The binder covered a surface formed mainly by two helices and their neighboring loops on a zinc-binding dehydrogenase from Pseudomonadota. Aromatic and leucine side chains ran through the middle of this patch, with charged and polar ones around them.

Target sequence: MRTSADAVSRNTSKRIFATILTKGLTAWMAINAMAKPGEGDHALVQGASGGVGNLLARWLRARGITVIGTGSQRKLADLEQAVDHAFAYETVALDEHIRTLAPNGVDIVYELVGATTFATTLGVIRDGGTIAVIGAASGGAAIDETGLSRRGIRLVRGSTGQHVTKDNLQAAADEVFDAWRNGVFGTVSARKYPLPEAQLAHADILERRGDGPTVLVP

Starting binder, a 65-residue minibinder with two helices: GLSPEEALSEEERVMEEFLSEYEPIKATFLEDKSAAEALGSEVALNAAFARFQSKLNELIARYAQ

The predicted pose of the binder on its target:
Amino acid sequence: MRTSADAVSRNTSKRIFATILTKGLTAWMAINAMAKPGEGDHALVQGASGGVGNLLARWLRARGITVIGTGSQRKLADLEQAVDHAFAYETVALDEHIRTLAPNGVDIVYELVGATTFATTLGVIRDGGTIAVIGAASGGAAIDETGLSRRGIRLVRGSTGQHVTKDNLQAAADEVFDAWRNGVFGTVSARKYPLPEAQLAHADILERRGDGPTVLVP
Amino acid sequence: GLSPEEALSEEERVMEEFLSEYEPIKATFLEDKSAAEALGSEVALNAAFARFQSKLNELIARYAQ
């Protein structure tokens, strides 16, 4: 049984690392191609307990950005390690809580969830801020672009295929691997995967699609 | 299974193994890119990109098994 448990732990580490580039390139795109944060910015990551959102939030913090993150109640303890201020999606009056932290609104929202979170996003983004739409885990939001334009809010959409190009792929990959080597993304082993959960983590990693480098996976 | 320290050491070893295979792929790409740029050849540049992407995907796939 040691061999089986150790083989699962090693294989889990390999498989999670294999997905780090995919998820990391999406986070790199969000920060560098879609909505680059400025010094002193507050950023909201909608879906910061998810795979891409967690890496993105951790990377933003490593860059000195004040990060507010949302996620499922079930994952709140892990979310608290990734962000400066963690909230469950279901928090009553969530927009008011975020406004207490950022009274003028947040500078950037990284929107990975979509339909179920976008009303909060609109309520907390400052005039002149930026919304980066990276994913839509709850479905696409209906977006009033004229309303955003009247508030001076920049809306940026896209996928890694549009924003990670031949000209930047190698440099982006280097940055992802450097962040991983330097501990920016945390470690898989700190999540304490028992044998059944290690198999779930393996399946989750292999079945994730559409948010990573489509050019890197056959 | 592994203690926390043993799991961190294994994770670090897996990372270093991956990166040791990545570095030659990167080095080859940078040489191909430089040569393509010196020629002013968009075809050669796109070929360098395609080879890099293919080799990187092959490496990732071996670790995803």
């Amino acid at each position: 049984m040691r061999t089986s448990a150790d083989a699962v732990s090693r294989n889990t580490s390999k498989r999670i690392f294999a997905t780090i580039l995919t998820k990391g390139l999406t986070a790199w795109m969000a920060i560098n191609a879609m909505a680059k944060p400025g010094e002193g910015d507050h950023a909201l990551v909608q879906g910061a307990s998810g795979g891409v959102g967690n890496l993105l939030a951790r990377w933003l913090r490593a860059r000195g950005i004040t990060v507010i993150g949302t996620g499922s109640q079930r994952k709140l303890a892990d979310l608290e390690q990734a962000v400066d201020h963690a909230f469950a999606y279901e928090t009553v009056a969530l927009d008011e809580h975020i406004r207490t932290l950022a009274p003028n609104g947040v500078d950037i929202v990284y929107e990975l969830v979509g339909a179920t979170t976008f009303a909060t996003t609109l309520g907390v983004i400052r005039d002149g801020g930026t919304i980066a739409v990276i994913g839509a885990a709850s479905g696409g939001a209906a977006i009033d672009e004229t309303g955003l334009s009247r508030r001076g809010i920049r809306l940026v959409r896209g996928s890694t295929g549009q924003h990670v190009t031949k000209d930047n792929l190698q440099a982006a990959a280097d940055e992802v691997f450097d962040a991983w080597r330097n501990g920016v993304f945390g470690t898989v082993s700190a999540r304490k995967y028992p044998l059944p959960e290690a198999q779930l983590a393996h399946a989750d990693i292999l079945e994730r699609r559409g948010d990573g480098p489509t050019v890197l996976v056959p | 299974g592994l203690s926390p320290e043993e799991a961190l050491s294994e994770e670090e070893r897996v990372m270093e193994e991956f990166l040791s295979e990545y570095e030659p792929i990167k080095a080859t790409f940078l040489e191909d890119k430089s040569a393509a740029e010196a020629l002013g050849s968009e075809v050669a540049l796109n070929a360098a990109f395609a080879r890099f992407q293919s080799k990187l995907n092959e490496l990732i796939a071996r670790y995803a098994q």

The structures and the effects on binding described here were all computed, so they are plausible guesses rather than measurements.

At the start, M15, F18 and L19 on the binder's first helix lay across target F17, F177 and W180. On the second helix, F52, L56 and I60 followed a strip from target L169 to L21. Salt bridges to target R10, D174 and R181 bordered these contacts.

The first design made the substitution I60Y in the second helix, where the isoleucine rested against target A18 and L21. It was predicted to be neutral and was not kept. The tyrosine held both contacts and reached target T22 and L206, but binder L56 left target L21, so gains and losses may have canceled.

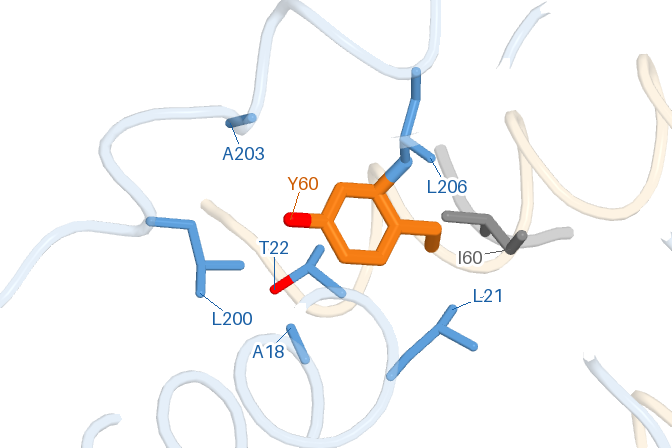
I60Y near target A18, L21, T22 and L206, with the old side chain in gray, the new one in orange and target residues in blue. These views use one predicted model apiece and draw its polar contacts as dashes; the discussion ignores those that don't recur across predictions.

E11W replaced a first-helix glutamate that touched target T187 and hydrogen-bonded to the same loop at V188 and S189. Predicted affinity fell relative to the starting design. The tryptophan lay against target I16, F17 and W180 instead, and this nonpolar contact apparently did not repay the lost hydrogen bonds and looser packing along the binder's second helix.

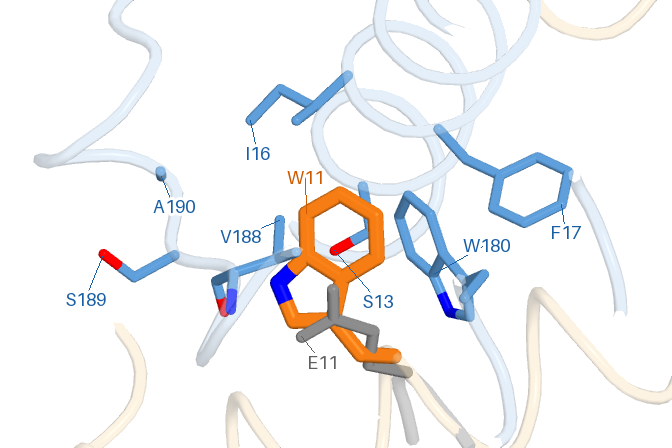
E11W with target I16, F17, W180, V188 and S189.

Farther along the first helix, E16T replaced a glutamate that formed a salt bridge with target R181. Predicted binding was essentially unchanged, and the substitution was dropped. The threonine found no lasting partner on the target, suggesting that the bridge was worth little, as is common for ion pairs exposed to water.

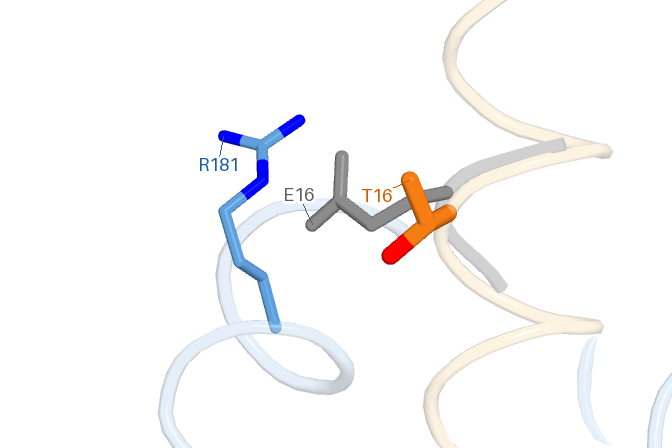
E16T beside target R181.

Q53E put a negative charge on the second helix, where the glutamine leaned on target L169. The design was expected to bind about as well as the starting one, which remained the best design so far. The glutamate still met target L169 and added P213, so the contact probably depended more on the side chain's carbon stem than on its tip.

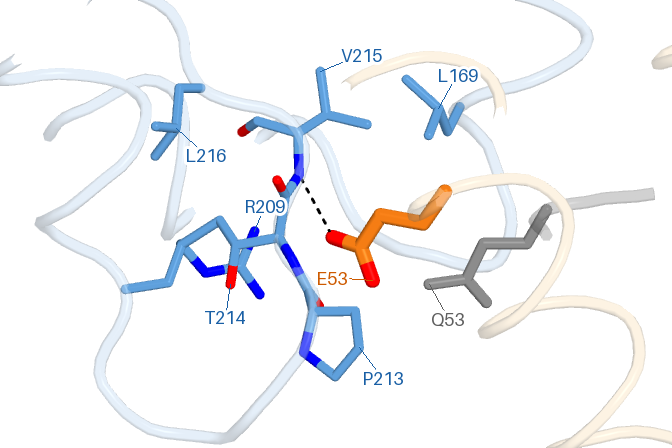
Q53E with target L169, P213 and L216.

At the binder's N-terminus, G1H replaced a glycine that only grazed target A5. Predicted affinity held about level, and the glycine stayed. The histidine made no persistent contact, as might be expected at a loose chain end.

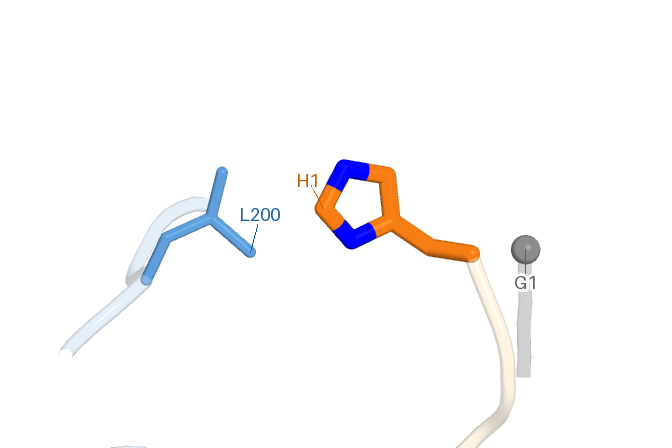
G1H with target L200, the old binder laid onto the new pose.

E16S returned to the glutamate paired with target R181. This substitution was predicted to be neutral and was not carried forward. The serine did not engage the target, and the binder shifted, also breaking the bridge from its E10 to target R10. Together with the threonine result, this suggested that the charge at binder position 16 was dispensable.

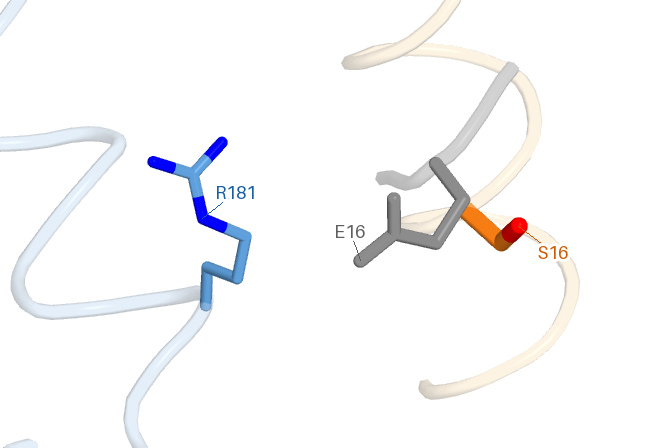
E16S beside target R181.

Three substitutions then came together: E10L, M15Y and Q53R. Binder E10 had formed a salt bridge with target R10, M15 had sat among target F17, W180 and R181, and Q53 had touched target L169. Predicted affinity rose, making this the best design so far and the parent of the next designs.

The leucine lay along target S9, R10 and S13, while the tyrosine and arginine kept their predecessors' partners. Elsewhere, binder F18 gained target L21 and binder L45 gained target K166, although binder E11 lost its hydrogen bonds to target S189. Broader packing may explain the gain, but no single substitution could be credited.

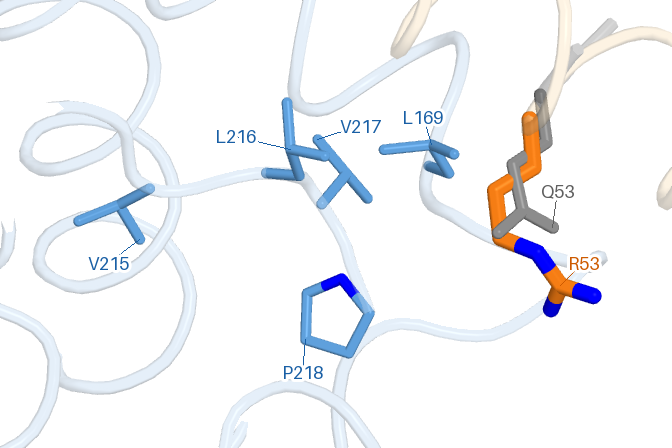
Q53R with target L169 and V215 through P218.

In this new background, E11G removed a side chain that now rested on target W180. Predicted binding was about the same, so the glutamate was retained. The glycine had no stable contact with the target. The glutamate apparently contributed little here, and the earlier cost of tryptophan may have reflected its bulk or the hydrogen bonds present in that background.

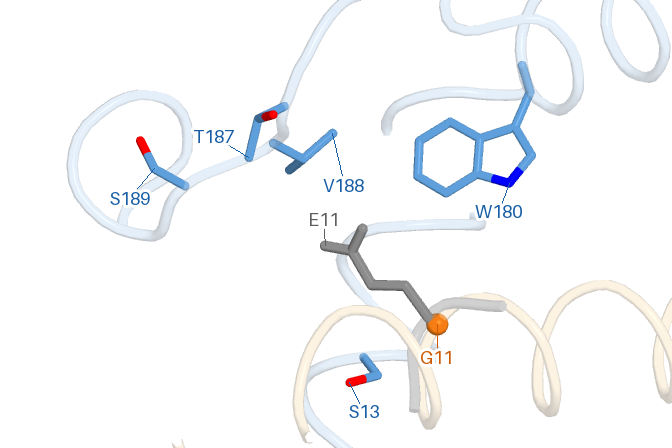
E11G with target W180, T187, V188 and S189.

The next design combined L30K, F52L and Q65W. Binder L30 had only brushed target Q170, F52 had pressed against target L169 and Q170, and the backbone of Q65 had hydrogen-bonded to target R15. The combination was predicted to be strongly deleterious and was discarded. The binder could not be placed reliably on the target, so there were no new contacts to interpret, and this design alone could not identify the cause.

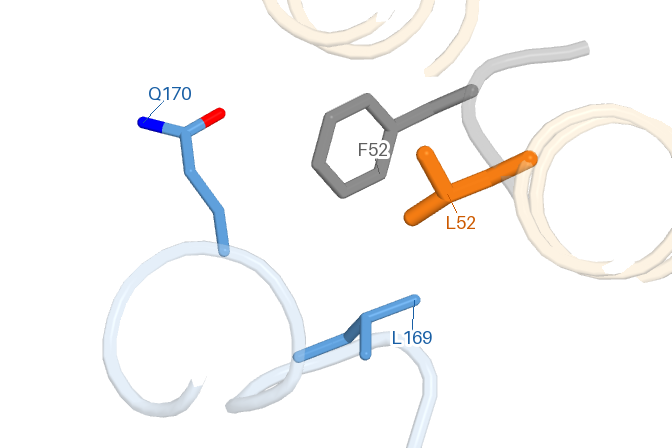
F52L, one of three substitutions in this design, with target L169 and Q170.

E12P changed a first-helix glutamate that had no regular contact with the target. Predicted affinity decreased sharply. The proline made no lasting contact either, and no interface contacts were lost. The likely cost lay within the binder, because proline lacks the amide hydrogen used in helical hydrogen bonding and could destabilize the helix.

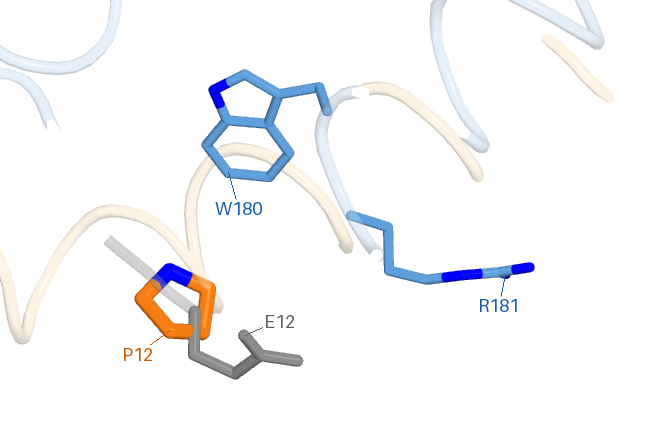
E12P with target W180 and R181.

F52L was then made alone, replacing the ring that covered target L169 and Q170. This design was expected to be a much weaker binder than the best design so far. The leucine touched the same two residues, but presumably could not fill the space as the broad, flat ring had. This substitution could therefore have been enough to explain the loss when it accompanied L30K and Q65W.

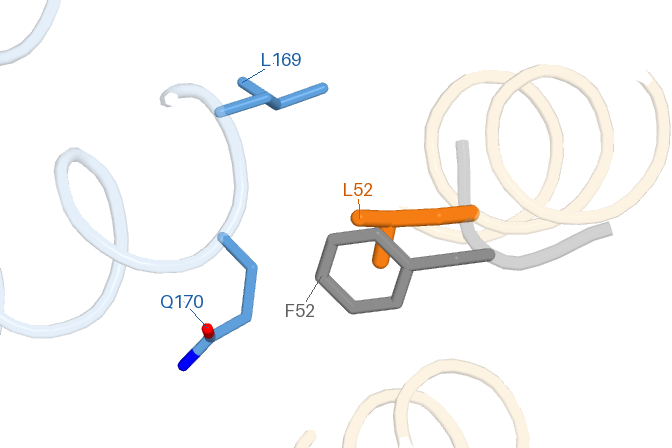
F52L alone, against target L169 and Q170.

One helical turn away, F49W enlarged a ring that sat against target T165, K166 and L169. Predicted binding was greatly reduced. The tryptophan kept all three partners and added target R208, so the contacts did not explain the loss. The larger indole may have fitted poorly in a space suited to phenylalanine.

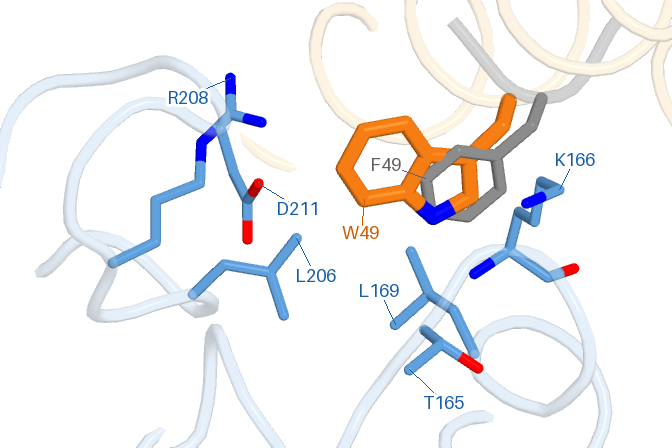
F49W among target T165, K166, L169 and R208.

Back on the first helix, V14A shortened a valine lying against target S13 and K14. Predicted affinity fell steeply. The alanine still reached both residues, but with two fewer methyl groups it probably buried less surface and packed less snugly against the target helix.

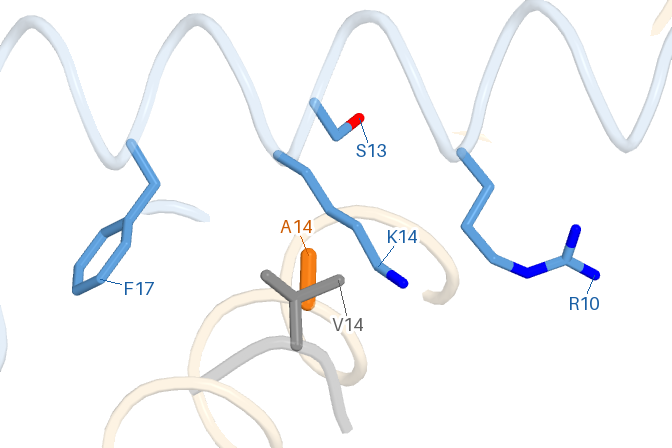
V14A with target R10, S13, K14 and F17.

Near the binder's C-terminus, A64Y replaced an alanine that touched target T214. The substitution was predicted to be highly deleterious. The tyrosine met target A18 instead, and the binder moved, separating its Y15 from target F17 and its L45 from target K166. There was probably too little room for a large ring in the previous arrangement.

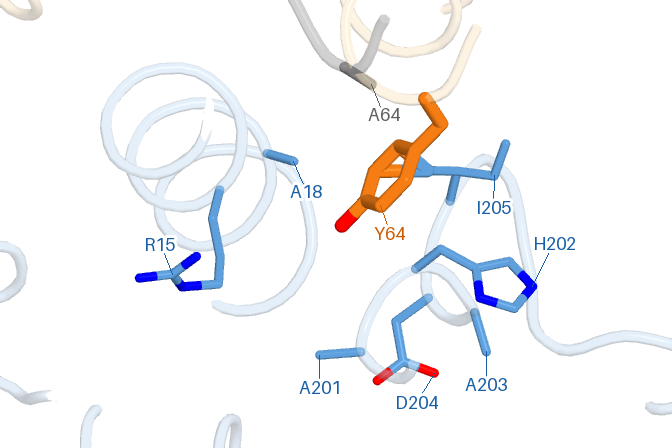
A64Y with target R15, A18 and A201 through I205.

E11M, F29K and L45I were introduced together, at positions that had contacted target W180, Q170 and K166, respectively. Predicted affinity decreased greatly, and none of the three was kept. No dependable bound arrangement emerged. Replacing an aromatic ring with a charged lysine could have disturbed packing, but its effect could not be separated from those of the other two substitutions.

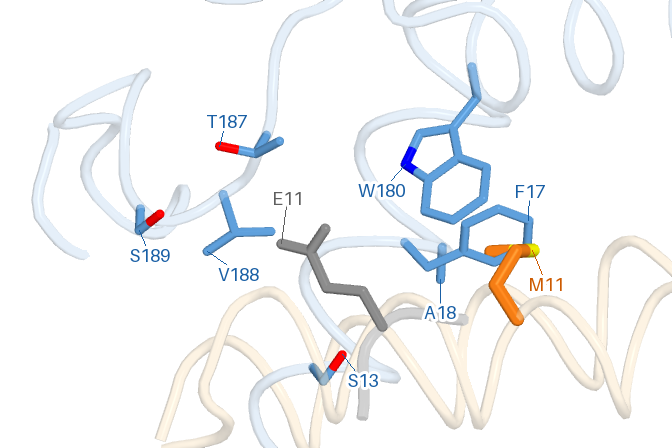
E11M near target F17, W180 and V188, with the variant laid onto the earlier design's pose.

Y15F, still in the background of E10L, M15Y and Q53R, removed the hydroxyl from the tyrosine lodged among target F17, W180 and R181. Predicted binding was improved, and this became the best design so far. The phenylalanine preserved those contacts and added target F177. This largely aromatic site probably preferred a ring with no polar group to bury.

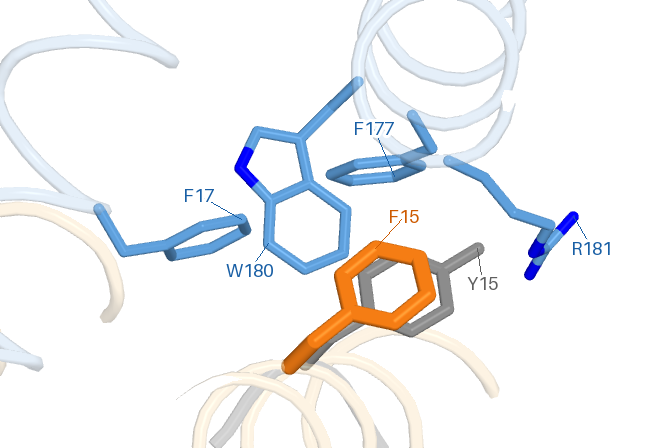
Y15F among target F17, F177, W180 and R181.

On that design, F18M replaced the neighboring ring, which touched target F17, L21 and F177. Predicted affinity increased, and the substitution was kept. The methionine had the same three partners, while binder V14 gained target F17, binder Y22 hydrogen-bonded to the backbone of target Q170, and binder R53 reached target P218. Although binder L10 lost target S13, the flexible side chain may have let the helices settle more closely overall.

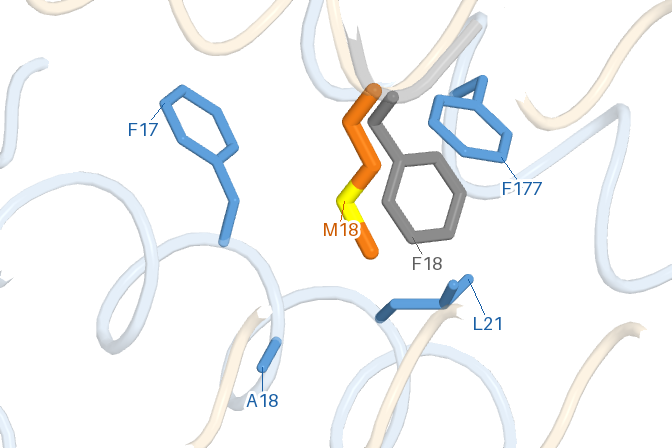
F18M with target F17, A18, L21 and F177.

This was the best design overall, carrying E10L, M15F, F18M and Q53R, and it was expected to be a much stronger binder than the starting design.

Final sequence: GLSPEEALSLEERVFEEMLSEYEPIKATFLEDKSAAEALGSEVALNAAFARFRSKLNELIARYAQ

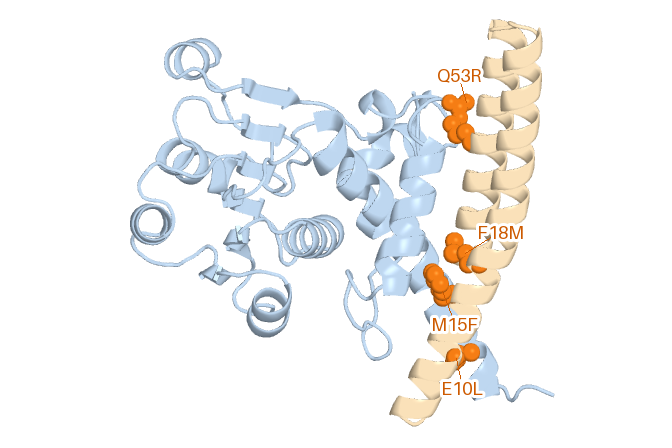
The whole final complex, with the target in pale blue, the binder in pale orange and the side chains changed by E10L, M15F, F18M and Q53R as orange spheres.

Taken together, the predictions favored closely fitted nonpolar side chains on both binder helices. Against target F17, L21, F177 and W180, they preferred phenylalanine to tyrosine at binder position 15 and methionine to phenylalanine at 18, with valine rather than alanine nearby at 14. Around target L169, they favored phenylalanine at binder positions 49 and 52, since enlarging the former or shrinking the latter was very costly. Leucine at binder position 10 and arginine at 53 belonged to a favorable combination, though their separate value remained unknown.

Polar contacts framed this core. Those from binder Y22 and K26 to target D174 were never tested, while the bridge from binder E16 to target R181 appeared expendable. The predictions argued against proline within the binder's first helix, tryptophan at position 11 and a bulky ring at 64. On this surface, they favored a side chain that fitted its space over one that merely reached more target residues.